# Side-chain recognition between a nanobody and a Halobacillus N-acetyltransferase

The starting design is a nanobody (VHH) with no settled position on its target, an N-acetyltransferase from Halobacillus. All structures and effects on binding described here are computed predictions, not measurements.

Target sequence: MELKVQQIKPEQTYNLRHIILRPHQSFKACQYETDHDDNAFHIGAFHNDELVSVGSIYLESHPEFNKCKQYRLRAMATVEAFRNKGAGRAVVDFAEKIIKHHDGELLWCKGRTTVEEYYKKLGFKPFGEVFDYPPIGPHLIMYKKIQK

Starting design: EVQLLESGGGLVQPGGSLRLSCAASGFFFDFLSMSWVRQAPGKGPEWVSGITGNKGKTYYADSVQGRFTISRDNSKNTLYLQMNSLRAEDTAVYYCARVLGTISALRDNNPYIASRGQGTLVTVSS

Predicted structure:
């Protein structure tokens, strides 16, 4: 499967965010204020001119990690036909290149425990203990160190 | 809120032409691949044509290739289908659809339809 991965504009992510991540919410709920920050980057994987996977990274430190330059991964969405076929990995790999270029040392995400195995397959490791976030459910922090 | 409103259907004789329109709102139309899907009486949905959002590449089912032309006007948030040389087998309700996945490979006939309108009826009859 041939994928073209590139940095994209935040507006290019919103349809997949809406359809895949927030199908029952307004389209506006898919648009984050931080999307237009100079230190936010948006990544898309394309197959035959079609956007099939997206992810976004933001310069944001988690308070429990050591002092280092950190990016938070949010809004990962992959169309069903491309799940488990390397599209999500390609997005994360490209995000790591951007982070490395900007001297970032760590990529982390926060999510429900139900997505833990997905992120482990992408090379993330759990950090700390699972914590409850009622009414949504148990959550954890996952991270991936960026090689220099 | 996402809305898709199809229009332009009607009764037409074999060999005739119709132009369908789809007014889109509530999302960034420019960046999304769009499709026309049709459903004939007593049959399942059939993908007809698609156009990518990035470069505007067009794709057609074999059954309509050379007769139908898909286009879009991003300044008006509108998708079009020009249907020429219509045949009785083109009779169906035509839907404008937001789809996910690869419209370039839709010979396999299963687009994921994320949303669609209520449709517009095209009847081809002598």

Residues are numbered sequentially along each chain, not by an antibody scheme, and every mutation is in the binder.

## Phe27 to Arg

The predicted effect of Phe27 to Arg on binding is negligible. A positive charge replaces an aromatic ring in CDR1, but neither version docks reliably, and Phe27 stays.

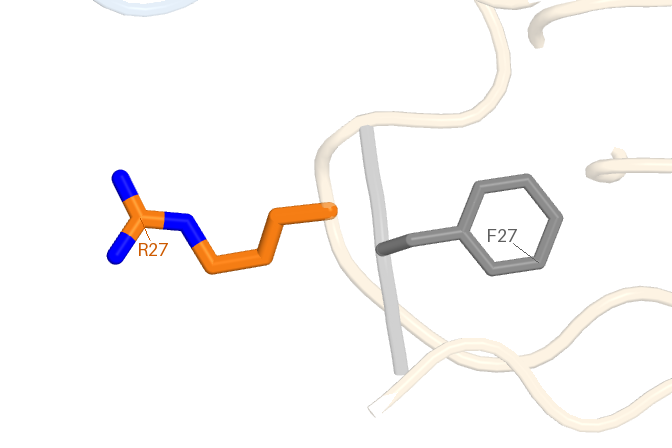
Phe27 to Arg, with the old binder laid onto the new pose, the old side chain gray and the new one orange; target residues, blue in other close-ups, are too distant to draw. These views use one predicted model apiece and draw its polar contacts as dashes; the text goes by what most predictions agree on, which may be fewer bonds.

## Phe28 to Leu

When Phe28 is changed to Leu, predicted affinity holds about level. This CDR1 position remains hydrophobic but loses its ring, and the binder's placement is still uncertain. The mutation is not kept.

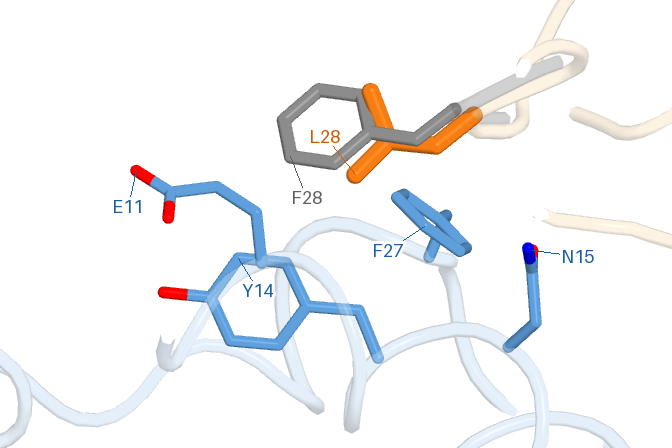
Phe28 to Leu, with target Glu11, Tyr14, Asn15 and Phe27.

## Lys55 to Tyr

Lys55 to Tyr is predicted to impair binding. CDR2 trades a flexible, charged side chain for a neutral ring, though without a dependable pose no contact explains the decline. Lys55 stays.

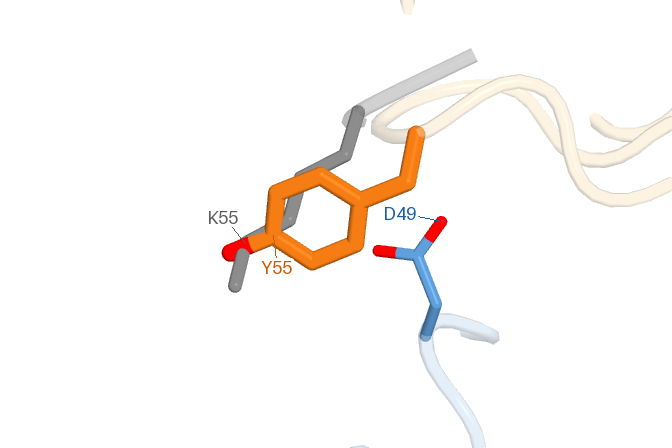
Lys55 to Tyr, with target Asp49.

## Leu32 to Arg and Thr102 to Phe

The candidate combining Leu32 to Arg and Thr102 to Phe has a looser predicted grip. It adds charge to CDR1 and bulk to CDR3 without settling on the target. Either could be responsible, and both are dropped.

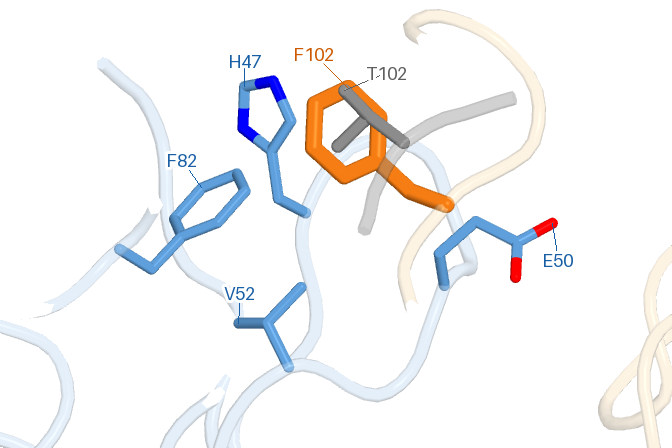
Thr102 to Phe, with target His47, Glu50, Val52 and Phe82.

## Leu100 to Tyr

Leu100 to Tyr leaves the nanobody a weaker predicted binder. The new CDR3 side chain is larger and more polar, but the docking is too uncertain to show why that hurts. Leu100 stays.

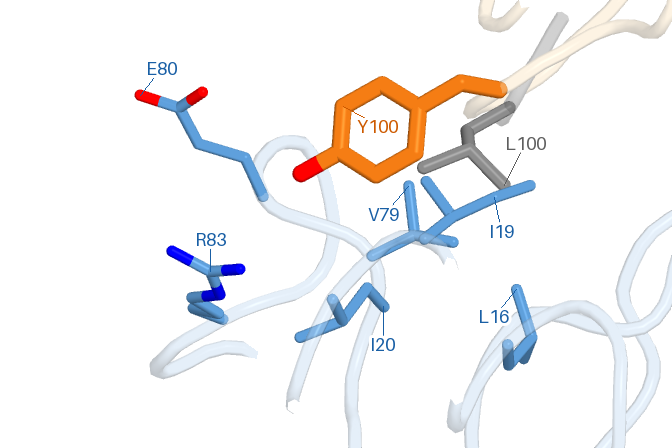
Leu100 to Tyr, with target Leu16, Ile19, Ile20, Val79, Glu80 and Arg83.

## Phe28 to Tyr and Phe31 to His

With Phe28 to Tyr and Phe31 to His in place, modelled binding is about the same as before. Making these CDR1 rings more polar yields no defined interface, so the starting design remains the best design so far.

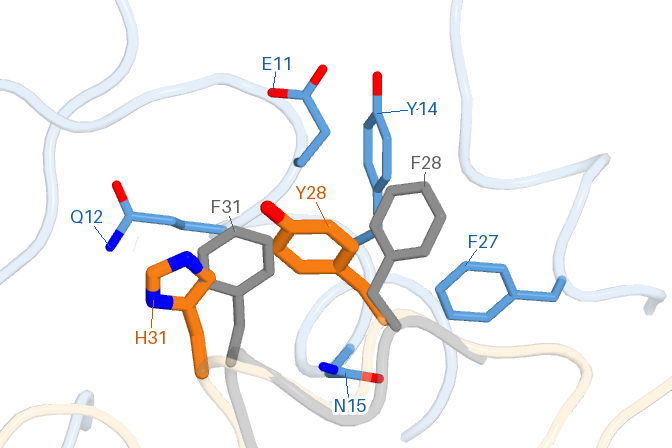
Phe28 to Tyr and Phe31 to His, with target Glu11, Gln12, Tyr14, Asn15 and Phe27.

## Phe28 to Tyr and Ala105 to Leu

The predicted effect of Phe28 to Tyr together with Ala105 to Leu is favorable, and both are carried forward. The binder now takes a definite position. In CDR1, Tyr28 lies against target Glu11 and Tyr14 and makes a backbone hydrogen bond to target Asn15. In CDR3, Leu105 rests on target Phe82.

Leucine reaches farther than alanine and offers more nonpolar surface to an aromatic ring. Since Tyr28 brings no gain when paired with His31, Leu105 is a plausible driver, but neither mutation is tested alone.

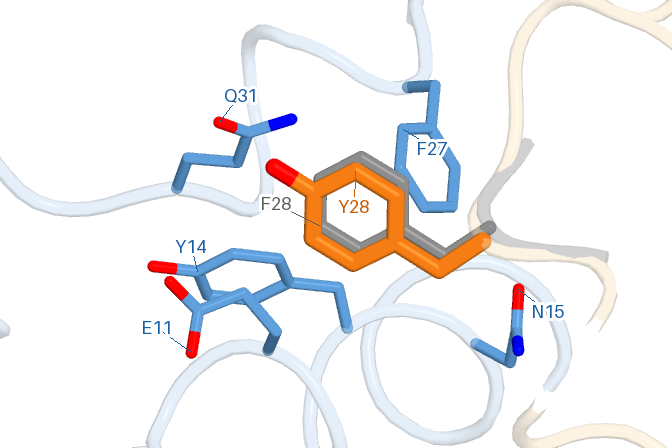
Phe28 to Tyr, with target Glu11, Tyr14, Asn15, Phe27 and Gln31.

## Ser104 to Lys

When Ser104 is changed to Lys, predicted affinity falls. The CDR3 serine makes a backbone hydrogen bond to target Glu50, whereas lysine only grazes target Asn48. A nearby acid evidently does not guarantee a salt bridge, and the longer side chain may displace the loop. Ser104 stays.

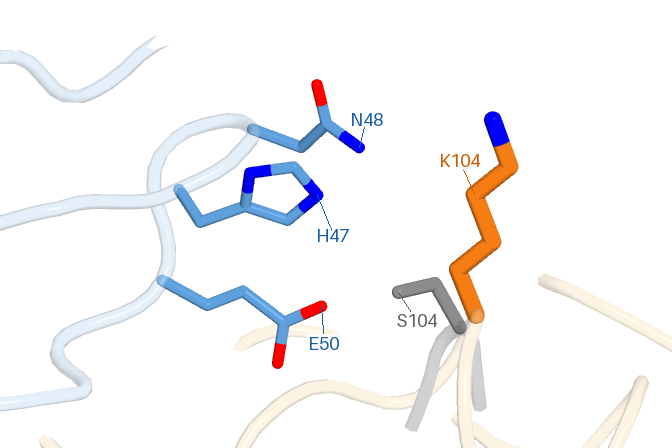
Ser104 to Lys, with target His47, Asn48 and Glu50.

## Asn54 to Ile

Asn54 to Ile hardly moves predicted binding. This CDR2 position exchanges contact with target Asp49 for contact with target Phe46. The ring is a reasonable partner for isoleucine, but the trade appears even, and Asn54 stays.

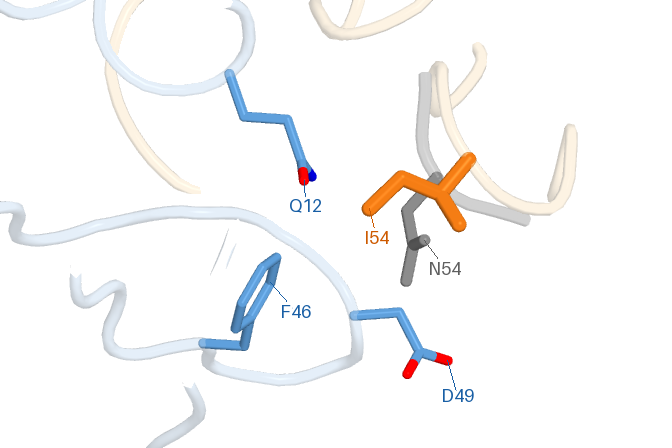
Asn54 to Ile, with target Gln12, Phe46 and Asp49.

## Gly26 to Val

The Gly26 to Val candidate has a far looser predicted grip. Gly26, in CDR1, only brushes target Phe27, yet with valine the binder loses its defined placement. Glycine permits backbone angles that a branched residue resists, so it may shape the loop that presents Tyr28. Gly26 stays.

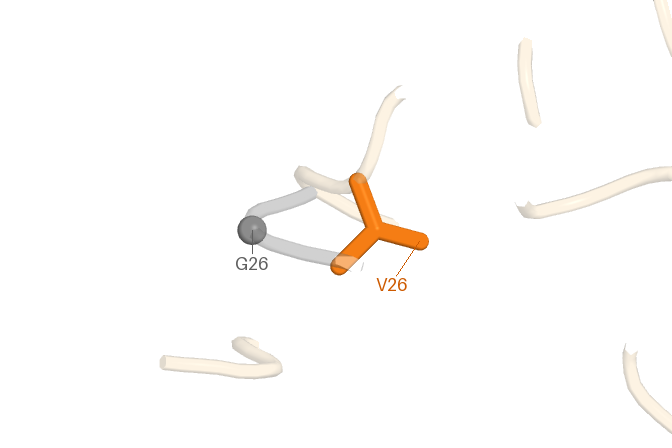
Gly26 to Val, with the variant laid onto the earlier pose and no target residue near enough to draw.

## Pro111 to Asn

Pro111 to Asn leaves the nanobody a far stronger predicted binder and is carried forward. Neither residue at this CDR3 position touches the target consistently. Elsewhere in the loop, Leu105 and Tyr112 both gain contact with target Ala81, while Ser104 loses its backbone hydrogen bond to target Glu50. Removing proline's backbone constraint probably lets the loop seat its hydrophobic side chains better.

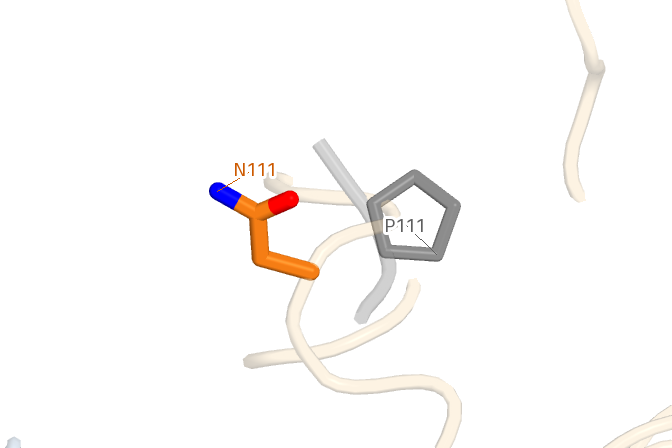
Pro111 to Asn, with no target residue near enough to draw.

## Asn54 to Ile and Gly101 to Leu

With Asn54 to Ile and Gly101 to Leu in place, predicted binding is far worse than for the best design so far. Position 54 shifts its faint contact from target Asp49 to Gln12. In CDR3, Gly101 skims target Glu50, Leu51 and Val79, while Leu101 presses against Glu50, Val79 and Phe82. Binder Leu100 also gains contact with target Val79, and Thr102 a backbone hydrogen bond to target Glu50.

These added contacts do not explain the loss, though leucine may strain the loop or crowd the acid. Ile54 alone is neutral in an earlier design, which casts suspicion on Leu101 without proving the case. Both are dropped.

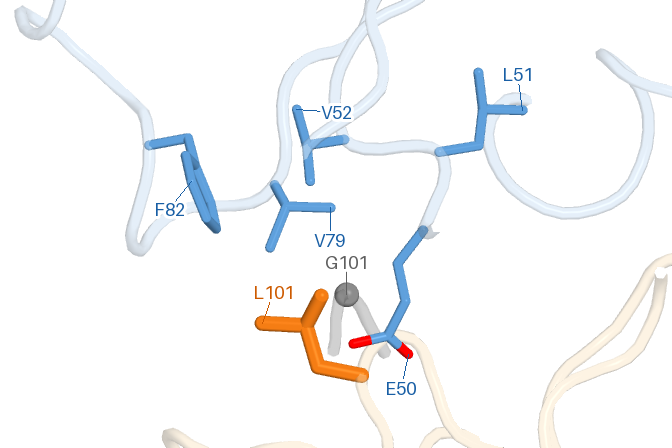
Gly101 to Leu, with target Glu50, Leu51, Val52, Val79 and Phe82.

## Thr52 to Ser

The computed effect of Thr52 to Ser on binding is unfavorable. In CDR2, threonine sits against target Glu50, whereas serine hydrogen-bonds to target Asp49. The packing afforded by threonine's extra methyl group seems worth more than the new bond, and Thr52 stays.

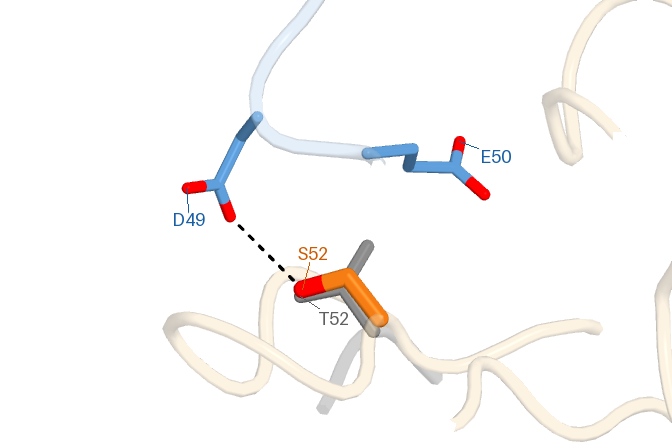
Thr52 to Ser, with target Asp49 and Glu50.

## Leu105 to Glu

When Leu105 is changed to Glu, predicted affinity falls sharply. Glutamate meets the same target residues, Ala81 and Phe82, but their nonpolar side chains probably cannot repay the cost of stripping water from a carboxylate. Binder Leu100 also loses target Ile20, while Thr52 gains a hydrogen bond to target Asp49. Leu105 stays.

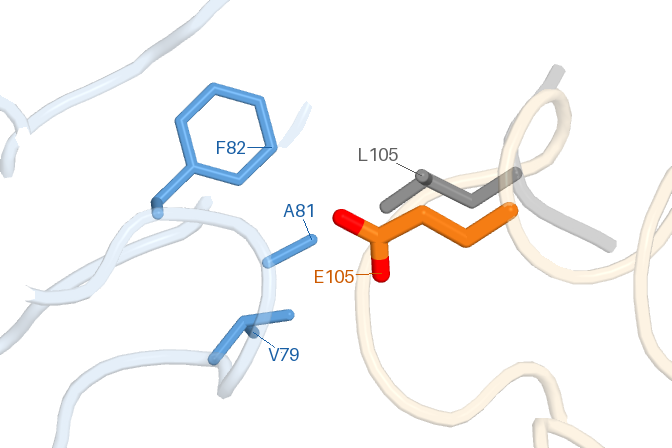
Leu105 to Glu, with target Val79, Ala81 and Phe82.

## Tyr112 to Gln

Tyr112 to Gln leaves the nanobody a weaker predicted binder. The CDR3 ring covers target Val79 and Ala81, while glutamine makes only glancing contact with Val79 and Glu80, suggesting that this patch needs a broad nonpolar face.

Other contacts shift too. Binder Leu100 trades target Ile20 for Val79, Thr102 trades packing against target Glu50 and Phe82 for a backbone hydrogen bond to Glu50, and Thr52 hydrogen-bonds to target Asp49. Tyr112 stays.

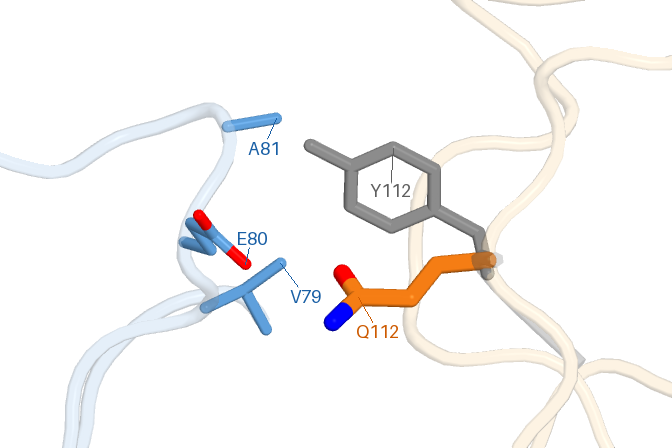
Tyr112 to Gln, with target Val79, Glu80 and Ala81.

## Tyr28 to Leu and Leu100 to Thr

The candidate combining Tyr28 to Leu and Leu100 to Thr has a much looser predicted grip. Position 28 keeps target Glu11, Phe27 and the backbone bond to Asn15, but loses Tyr14. Position 100 keeps target Ile19 but loses Ile20. Binder Lys55 also approaches the like-charged target Lys4, and Thr52 hydrogen-bonds to target Asp49.

Both smaller side chains seem to cover the target's helical surface less fully, though their shares of the loss cannot be separated. Neither is kept.

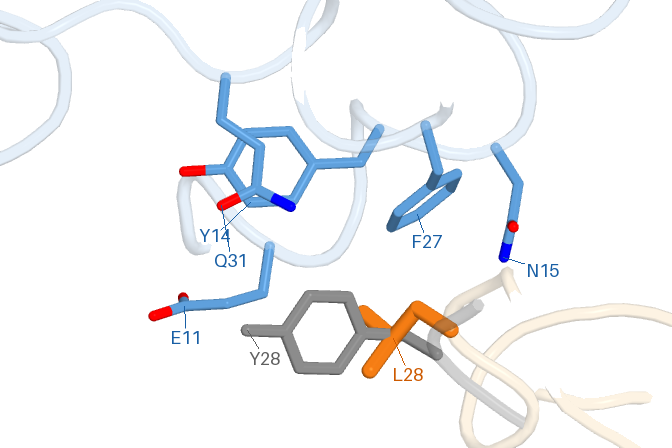
Tyr28 to Leu, with target Glu11, Tyr14, Asn15, Phe27 and Gln31.

## Gly53 to Ala

Gly53 to Ala leaves the nanobody a far stronger predicted binder and is carried forward. Neither residue makes lasting contact with the target, and binder Lys55 ceases to rest on target Asp49, so contacts do not account for the gain. Alanine may steady CDR2 by narrowing its range of backbone shapes.

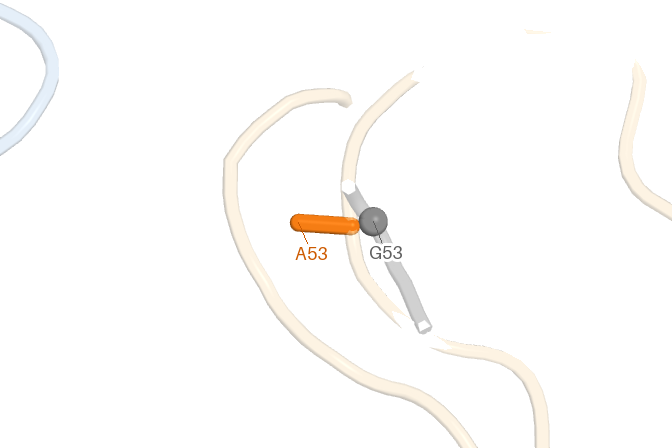
Gly53 to Ala, with no target residue near enough to draw.

## Lys57 to Thr

With Lys57 to Thr in place, predicted binding roughly matches that of the best design so far. Neither side chain at this CDR2 position engages the target steadily, which fits the indifference to length and charge. Lys57 stays.

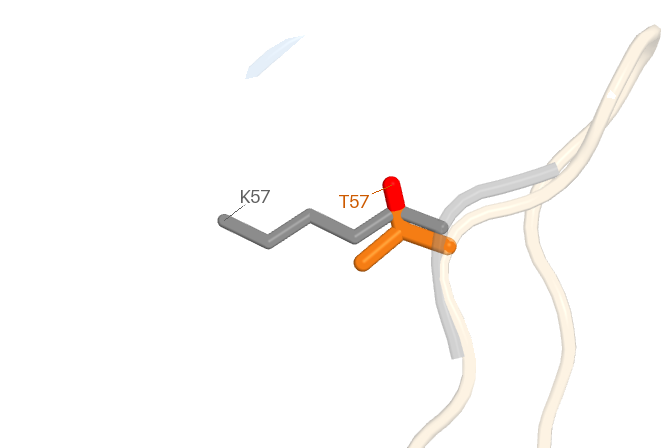
Lys57 to Thr, with no target residue near enough to draw.

## The resulting design and the target's preferences

The best design overall carries Phe28 to Tyr, Gly53 to Ala, Ala105 to Leu and Pro111 to Asn. It is predicted to bind far better than the start, through a confidently modelled interface.

Final design: EVQLLESGGGLVQPGGSLRLSCAASGFYFDFLSMSWVRQAPGKGPEWVSGITANKGKTYYADSVQGRFTISRDNSKNTLYLQMNSLRAEDTAVYYCARVLGTISLLRDNNNYIASRGQGTLVTVSS

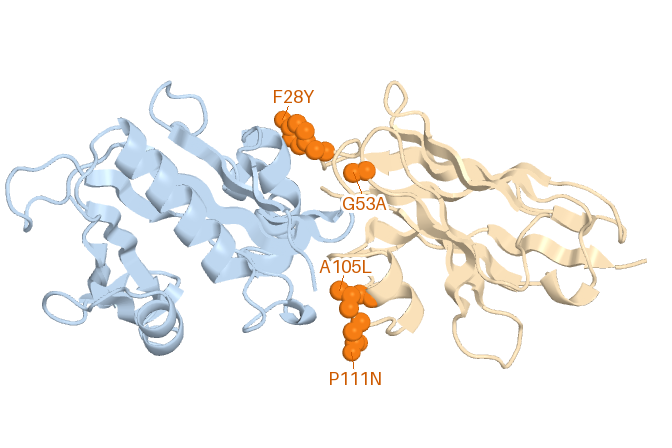
The whole final complex, with the target pale blue, the binder pale orange and the side chains that differ from the start as orange spheres.

The predictions favor a binder that covers three areas of the target. On the helical surface near the target's N-terminus, they favor an aromatic residue at binder position 28, where tyrosine spans target Glu11, Tyr14 and Phe27, and a leucine at 100 that reaches both target Ile19 and Ile20. Binder Phe27, Phe31, Leu32, Arg98 and Ala114 complete this contact.

On the nonpolar patch of target Val79, Ala81 and Phe82, they favor a hydrophobic side chain such as leucine at binder position 105 and a ring at 112. Around target Glu50, on a strand, they favor threonine at binder position 52, accompanied by packing from Thr102 and Ile103, a hydrogen bond from Ser33 and a backbone hydrogen bond from Ile103.

Positions with little or no contact matter too, probably through loop shape: the predictions favor glycine at 26 and perhaps 101, alanine over glycine at 53, and asparagine over proline at 111. They disfavor an acid at 105, lysine at 104, and shrinking positions 28 and 100 together. Extra contacts alone are a poor guide, since a hydrogen bond from binder position 52 to target Asp49 recurs in candidates predicted to bind more weakly.